Mutations in a minibinder against ribosome-binding factor A

The target was ribosome-binding factor A from Pseudomonadota.

Target sequence: MSRRRPSEREKKGPSQRQLRVGEELRHLLAELLERGDMRDPELRDASITVTAVDVSPDLRNATAFVMPLGGQDEERLLAALRRAAPWFRARVGEKAQLRYAPEIRFQVDRTFDEADRIGQLLRRPDVARDIKDD

Starting binder sequence: GAAEFDPFERKLRVIMASQTATEGDVATVESLIGFLKRAAVRVQRNPGVDGEVKRELVALLKQQAAKMEKLLAKVKVFYERSQ

The two are predicted to dock like this:
């Protein structure tokens, strides 16, 4: 009946539960940042997108990825978010239907940090010739 | 190709903020992942590319593909919820 193999490990991504909890947390964090009921003016006045929240398999740890809109100082933003992390954790604990509120850490979303450099290298004549027709 | 890479960032930021995605959005992310992986292989195999450029570009392409695969899982969930 079961077809599971001992070496079936490959692309094991987050479980459906992790994805649902992560999205719930992302939504809650986005709402908290949008409503501006925080005391820190660095956060209250900031324009921040929460792009994703990754949760650990045991749902005890969450990493929120953020993108500042409009070129805000990333280091100051992260410092402000880190300072407010207990406040976010408490609010998430009130709203999320989890046994324990997860520890929340913040990182800047780096998905596109290398985009300009990749583009520059791809435009080199020796490179572009090989990939343009693909 | 390479030209599709720049405007994708803006579209992706909108997808993540709205938490919605179309079938076309999923296909676009899948296409970009395929491009990044194929480009990494082709650059790696090209003896005409400078060795330092080759090492840097191949690493960046593989990293970006991995980041996009992680994101694809989320974009697919957004699409499925939009059904």
């Amino acid at each position: 009946m079961s077809r599971r193999r001992p070496s079936e490990r490959e692309k094991k991504g987050p479980s459906q539960r992790q994805l649902r909890v992560g999205e719930e947390l992302r939504h809650l964090l986005a709402e908290l940042l949008e409503r501006g009921d925080m005391r820190d003016p660095e956060l209250r006045d900031a324009s921040i997108t929460v792009t994703a929240v990754d949760v650990s398999p045991d749902l005890r740890n969450a990493t929120a990825f953020v993108m500042p809109l409009g070129g805000q100082d990333e280091e100051r933003l992260l410092a402000a978010l880190r300072r407010a992390a207990p406040w976010f954790r408490a609010r998430v604990g009130e709203k999320a239907q989890l046994r324990y509120a997860p520890e929340i850490r913040f990182q800047v979303d780096r998905t596109f940090d290398e985009a300009d450099r990749i583009g520059q290298l791809l435009r080199r004549p020796d490179v572009a010739r090989d990939i343009k027709d693909d | 190709g390479a030209a599709e890479f720049d405007p994708f960032e803006r579209k992706l930021r909108v997808i993540m903020a709205s938490q919605t995605a179309t079938e076309g959005d999923v296909a676009t992310v899948e296409s970009l992942i395929g491009f990044l992986k194929r480009a990494a292989v082709r650059v790696q195999r090209n003896p005409g590319v400078d060795g330092e450029v080759k090492r840097e570009l191949v690493a960046l392409l593989k990293q970006q593909a991995a980041k996009m695969e992680k994101l694809l899982a989320k974009v697919k969930v957004f699409y499925e919820r939009s059904q």

Every structure described here, and every gain, loss or lack of change in binding, was computed rather than measured.

With Leu71Phe, the binder's predicted affinity for the target stayed about where it was. Position 71, in the binder's third helix, made no steady contact with the target as either leucine or phenylalanine, so the larger ring apparently had little to offer. Elsewhere, binder Met16 picked up packing against target Phe112. The starting design remained the baseline.

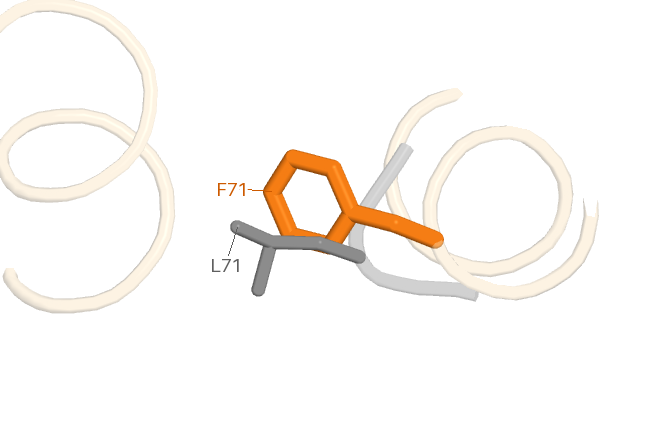
Leu71Phe, with the old side chain in gray and the new one in orange; target residues, blue in the close-ups, are here too distant to be drawn. Dashes in these pictures mark polar contacts in a single prediction; a bond that most other predictions lack is treated as absent in the text.

Lys67Arg gave what was likely a poorer binder than the baseline. From the third helix, the lysine had hydrogen-bonded to the backbone of target Arg110, packed against Thr111 and formed a salt bridge with Glu114. The arginine variant could not be placed reliably on the target and was dropped. Since the charge was unchanged, the broader guanidinium group may have fitted this site less well.

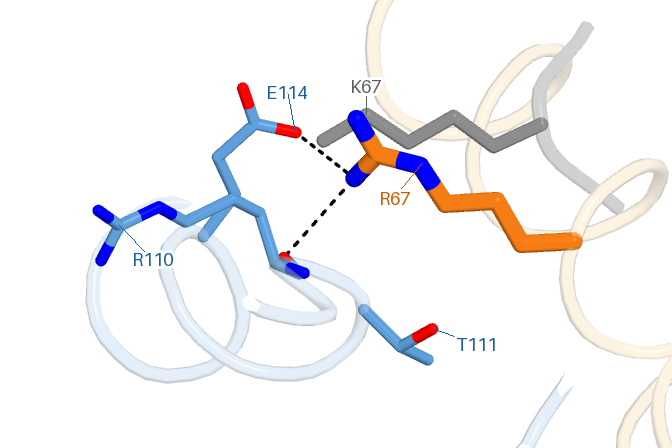
Lys67Arg beside target Arg110, Thr111 and Glu114.

Asp50Lys was evaluated for its effect on binding, and the prediction was unfavorable. Binder Asp50, in the loop before the third helix, only grazed target Arg124 and Asp126. Reversing its charge may have introduced repulsion from Arg124, but the variant's binding mode was too uncertain to confirm this. The aspartate was kept.

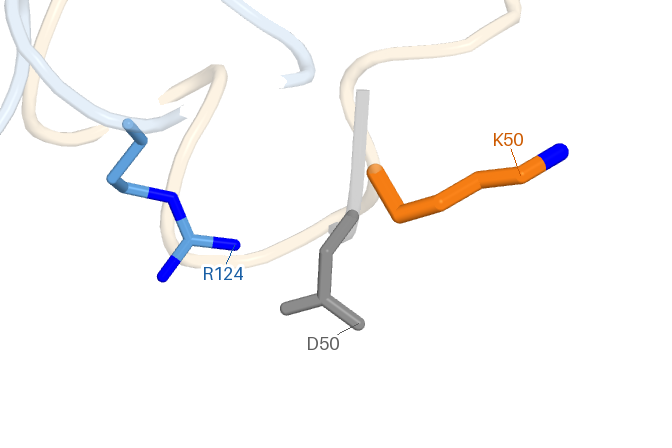
Asp50Lys near target Arg124.

On a quick pass, Lys74Phe seemed binding-neutral in the model. The lysine, in the third helix, had scarcely reached target Ala52, whereas the phenylalanine rested against both Ala52 and Arg26. Meanwhile binder Arg81 came near the like-charged target Arg26, and binder Leu60 lost contact with target Arg117. Gains and losses may have cancelled, and the baseline was unchanged.

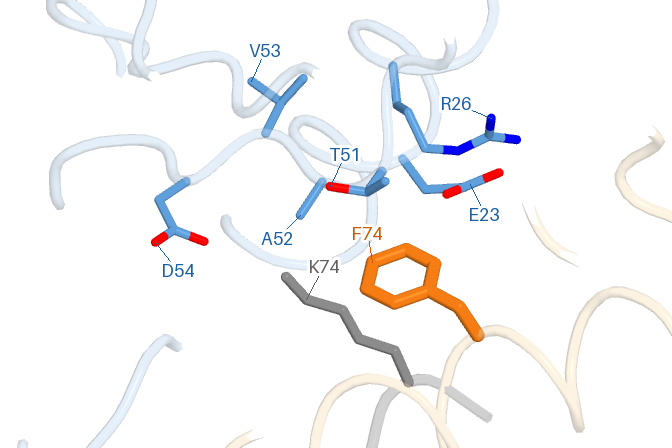
Lys74Phe with target Glu23, Arg26, Ala52 and nearby strand residues.

With Phe35Leu, the binder was predicted to grip the target far worse. Phe35 projected from the second helix onto target Leu122 and Ile131. Leucine preserved the hydrophobic character but offered less reach and surface, which may have left that patch poorly covered. No dependable bound arrangement emerged, and the mutation was discarded.

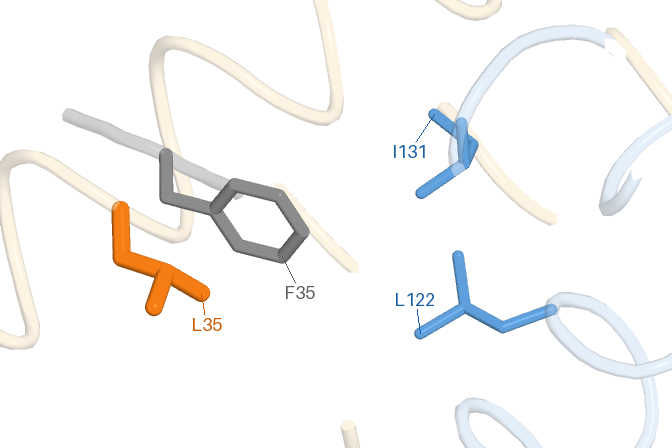
Phe35Leu facing target Leu122 and Ile131.

Following Phe35Ile, the target was expected to be bound much more weakly than by the baseline. This variant also lacked a trustworthy placement. Taken with the leucine result, it suggested that spanning target Leu122 and Ile131 depended on the size or flat shape of the aromatic ring. The binder kept Phe35.

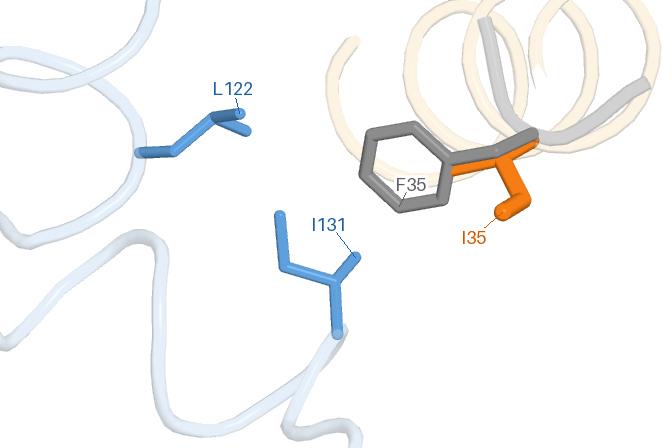
Phe35Ile facing target Leu122 and Ile131.

With Arg81Leu, the computed affinity rose sharply. Near the end of the third helix, the arginine had only brushed target Glu23, while the leucine packed against target Arg20. Replacing a positive charge with a nonpolar group plausibly suited a target helix bearing several arginines.

Contacts also changed farther away. Binder Met16, Val43 and Leu57 gained packing with target Phe112, Ile131 and Ile118, respectively, while binder Phe8, Arg13 and Gln19 lost theirs with target Phe112, Met67 and Arg26. The benefit may therefore not have been purely local. This variant became the baseline.

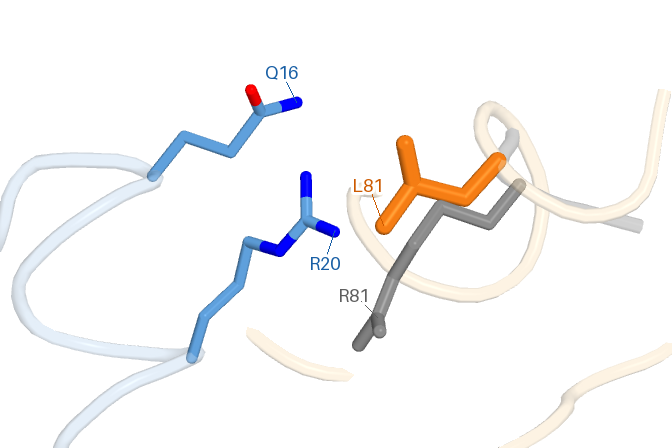
Arg81Leu with target Gln16 and Arg20, the old binder overlaid on the new pose.

Leu60Tyr produced what was likely a far poorer binder than the new baseline. In the starting structure, Leu60 of the third helix lay against target Glu114, Arg117 and Ile118. A long ring with a polar tip may have been too much for that space, although no reliable complex was obtained to show a clash. The leucine stayed.

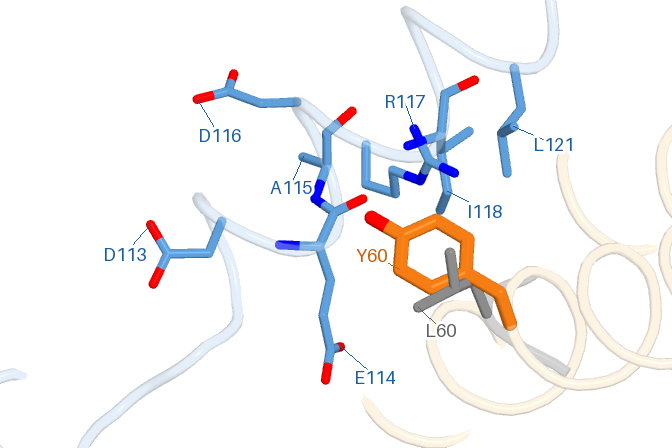
Leu60Tyr overlaid on the earlier design's pose, among target residues including Glu114, Arg117, Ile118 and Leu121.

Asn46Asp was assessed next, and the computed effect on binding was strongly unfavorable. The asparagine, in the loop after the second helix, had hydrogen-bonded to target Asp130. Aspartate still touched that residue, but replaced a hydrogen-bond donor with a like charge, the probable source of the penalty. Binder Leu57 and Leu61 also lost contact with target Ile118. Gains elsewhere, including a salt bridge from binder Lys74 to target Asp54, did not compensate, and the variant was set aside.

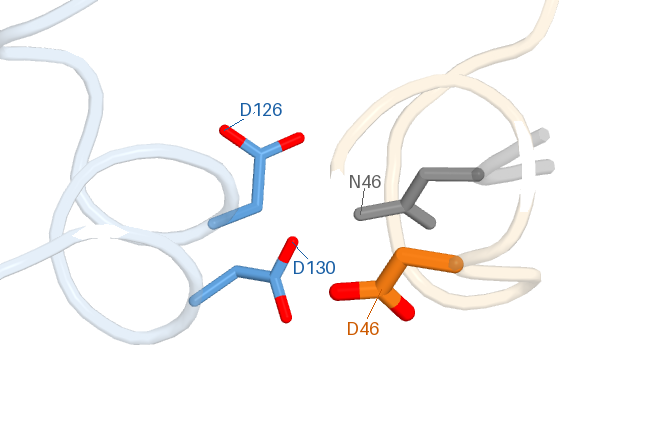
Asn46Asp beside target Asp126 and Asp130.

A quick look at Arg42Trp suggested that it badly hurt predicted binding. In the baseline, this second-helix arginine leaned on target Ile131, and in the starting design it had also paired with target Asp134. A rigid indole may have been a poor substitute for a flexible, positive side chain along this acidic stretch. The variant had no convincing docked position and was not kept.

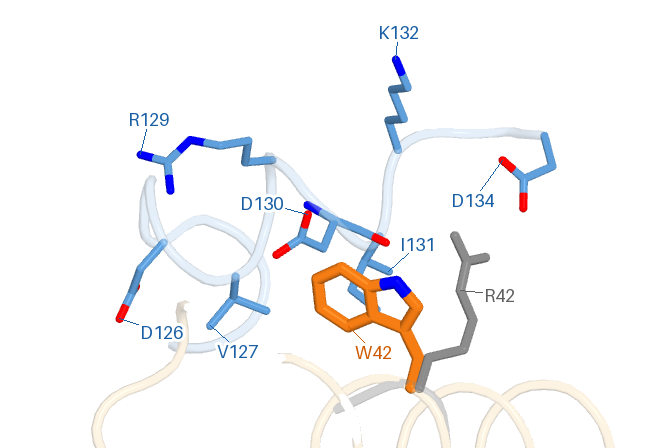
Arg42Trp overlaid on the earlier design's pose, near target residues including Asp130, Ile131 and Asp134.

With Val53Ala, the modelled grip on the target was far weaker. Val53, early in the third helix, had packed against target Arg124. Trimming it to a methyl group probably removed useful nonpolar surface, though the resulting complex was too uncertain to inspect for lost contacts. The baseline kept its valine.

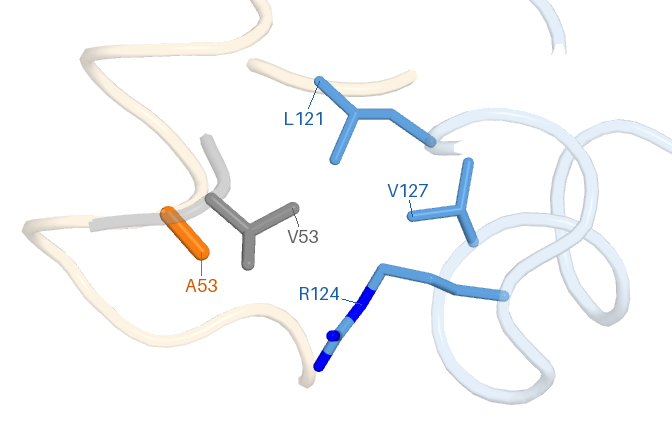
Val53Ala overlaid on the earlier design's pose, with target Leu121, Arg124 and Val127.

Following Leu60Ile, the target was predicted to be held far less well than by the baseline. As with tyrosine, the binder could not be positioned with confidence. Isoleucine matches leucine in size but branches closer to the backbone, so the two results pointed to a need for leucine's particular shape beside target Glu114 and Ile118. The mutation was rejected.

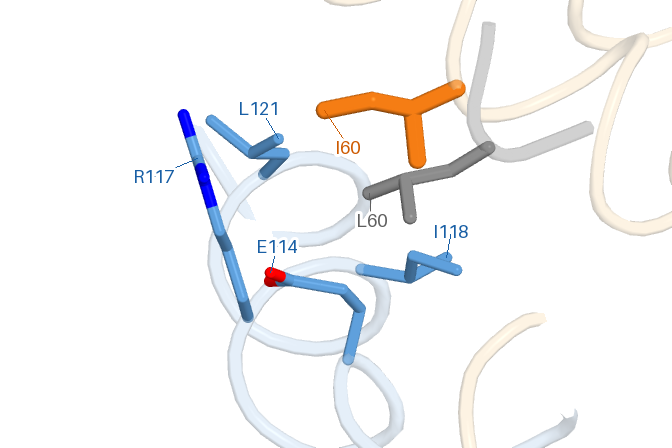
Leu60Ile with target Glu114, Arg117, Ile118 and Leu121.

With Glu9Met, predicted affinity fell. The first-helix glutamate had touched target Phe112 while lying near the like-charged Asp116. Methionine removed that charge and packed against both Phe112 and Ala115, so the local contacts did not explain the decline. Binder Val43 and Leu81 did lose their respective contacts with target Ile131 and Arg20, which may have mattered more. Glu9 was retained.

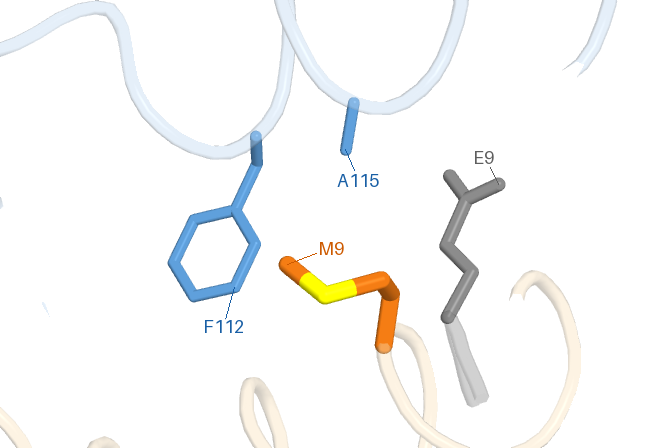
Glu9Met with target Phe112 and Ala115, the old binder overlaid on the new pose.

Met68Glu likely made a weaker binder than the baseline. The third-helix methionine made only glancing contact with target Thr111, and the glutamate had no steady partner. The binder shifted, with its Glu9 and Leu12 leaving target Phe112 as new contacts formed elsewhere, including binder Phe78 against target Leu19. Methionine may have helped set the binder's orientation despite its small direct role, and it was kept.

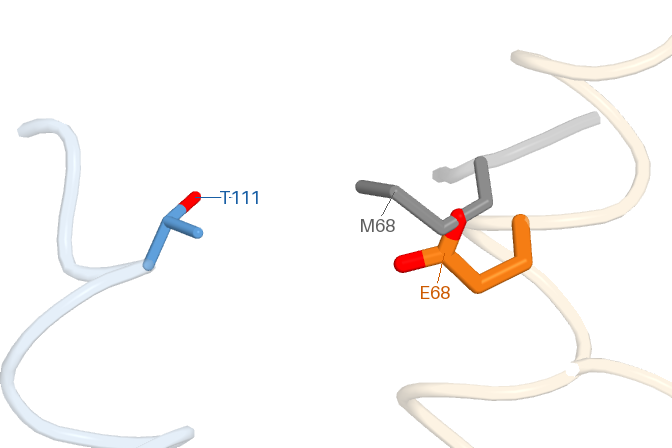
Met68Glu near target Thr111.

Gln64Phe was evaluated, and the predicted effect on binding was favorable. The glutamine, midway along the third helix, had hydrogen-bonded to the backbone of target Thr111 and packed against Glu114 and Ile118. Phenylalanine gave up that bond but lay across Thr111, Glu114, Ala115 and Ile118.

The first helix also gained contacts, with binder Phe5, Glu9 and Met16 reaching target Gly119, Ala115 and Thr111, respectively. Broader packing apparently outweighed the losses, which included a hydrogen bond from binder Gln63 to target Glu114. The baseline became Gln64Phe/Arg81Leu.

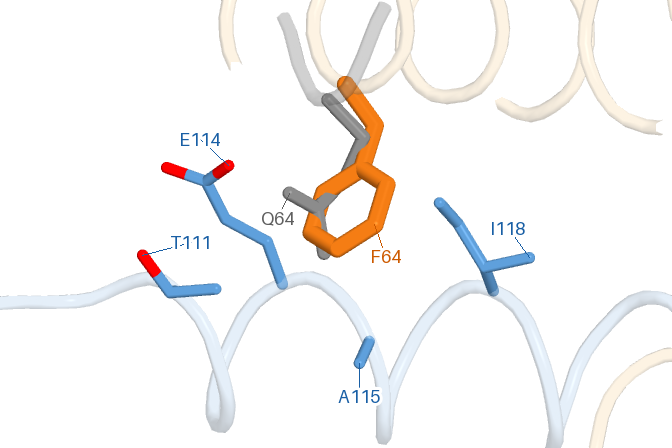
Gln64Phe with target Thr111, Glu114, Ala115 and Ile118.

On a quick pass, Phe64Trp seemed to hurt modelled binding. Tryptophan touched the same target residues as phenylalanine and added hydrogen bonds to Glu114 and the backbone of Thr111. The contacts alone thus did not account for the result, though the larger ring may have fitted less comfortably. Phe64 stayed in the binder.

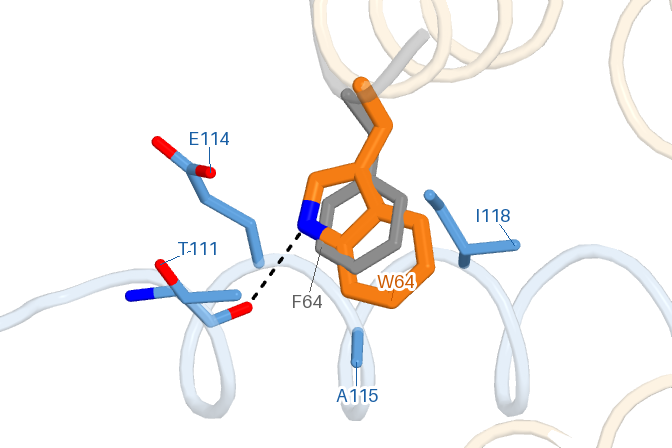
Phe64Trp with target Thr111, Glu114, Ala115 and Ile118.

With Lys67Leu, the binder was expected to hold the target less firmly. Leucine kept the packing against target Thr111 but could not form the salt bridge to Glu114. Binder Met16, Ser18 and Lys74 also lost their respective contacts with target Thr51, Arg26 and Asp54. Given the earlier arginine result, both the charge and the slim shape of lysine appeared to matter, and the baseline stood.

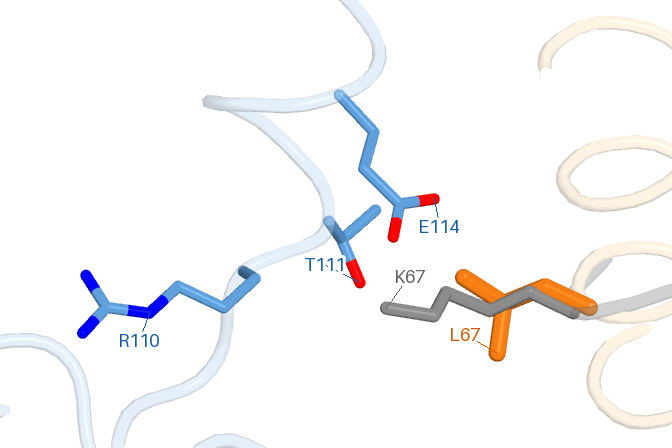
Lys67Leu beside target Arg110, Thr111 and Glu114.

Following Phe78Arg, the target was predicted to be bound better than by the baseline. Late in the third helix, the phenylalanine had simply rested against target Glu23. Arginine preserved that contact, added a salt bridge to Glu23 and reached target Arg26. The new ion pair probably outweighed the like charge of Arg26. Binder Val77 also gained packing with Glu23, while binder Leu57 lost contact with target Ile118. The mutation joined the baseline.

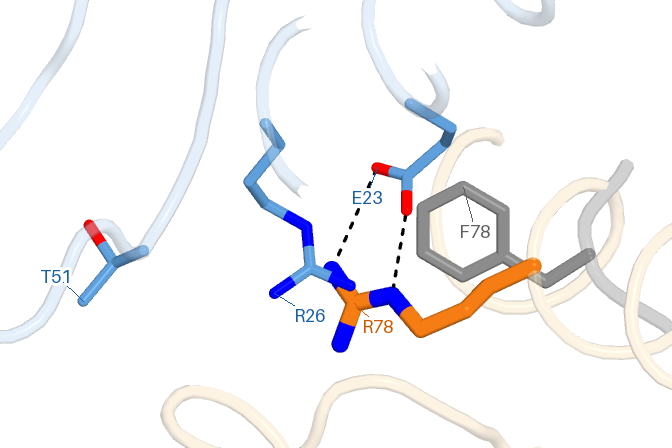
Phe78Arg with target Glu23, Arg26 and Thr51.

With Lys74Tyr, the computed affinity was essentially unchanged. In this baseline, the lysine formed a salt bridge with target Asp54. Tyrosine instead hydrogen-bonded to target Asp54 and the backbone of Val53, and packed against Leu19 and Glu23, while binder Lys70 took over the salt bridge. Binder Lys67 lost its hydrogen bond to target Thr111, and binder Val77 left Glu23. The exchange looked roughly even and was not carried forward.

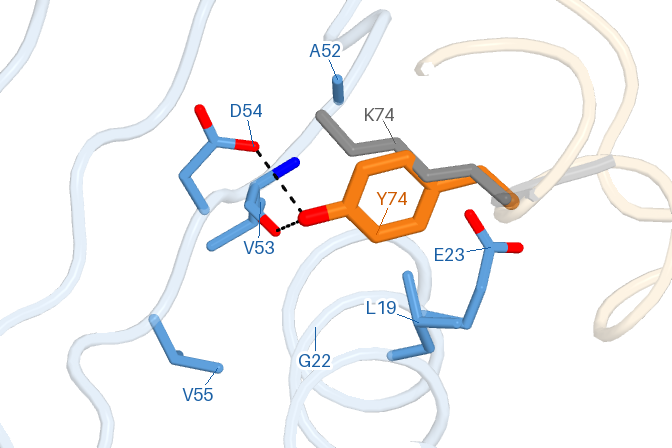
Lys74Tyr among target residues including Leu19, Glu23, Val53 and Asp54.

The best design overall was Gln64Phe/Phe78Arg/Arg81Leu. It was predicted to bind far better than the starting design, and its interface was modelled with confidence.

Final binder sequence: GAAEFDPFERKLRVIMASQTATEGDVATVESLIGFLKRAAVRVQRNPGVDGEVKRELVALLKQFAAKMEKLLAKVKVRYELSQ

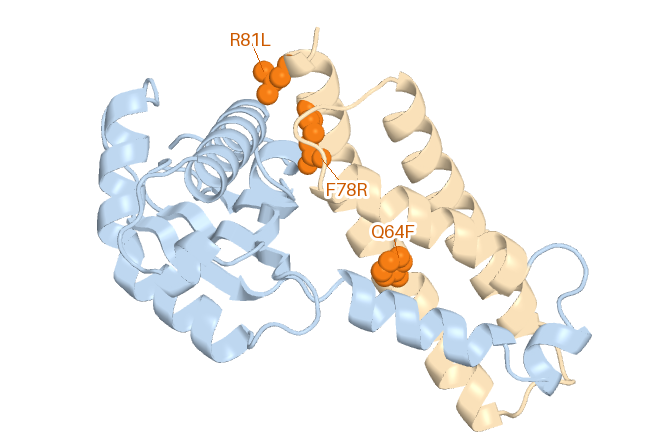
The whole final complex, with the target in pale blue, the binder in pale orange and the Gln64Phe/Phe78Arg/Arg81Leu side chains as orange spheres.

The predictions favored a binder that laid closely fitted hydrophobic side chains along the target from Thr111 to Ile131. On the binder, that meant phenylalanine at 35 against target Leu122, valine at 53 against Arg124, leucine at 60 against Arg117 and Ile118, and phenylalanine at 64 over Ala115 and its neighbors. Binder Phe5, Leu12, Met16 and Leu57 extended this surface but were not varied.

Around that core, the preferred binder residues were lysine at 67 opposite target Glu114, neutral asparagine at 46 beside target Asp130, and arginine at 78 opposite target Glu23. Leucine was strongly favored over arginine at binder position 81, although its contact with target Arg20 did not persist in the final model. Binder positions 71 and 74 accepted aromatic rings without predicted benefit.

The predictions argued against shrinking binder residues 35 or 53, reshaping 60, replacing lysine at 67, placing tryptophan at 42 or 64, or introducing an acid at 46 or 68. They also favored leaving binder Glu9 and Asp50 in place. Added contacts alone were a poor guide to predicted affinity, and even conservative swaps were costly at several interface positions.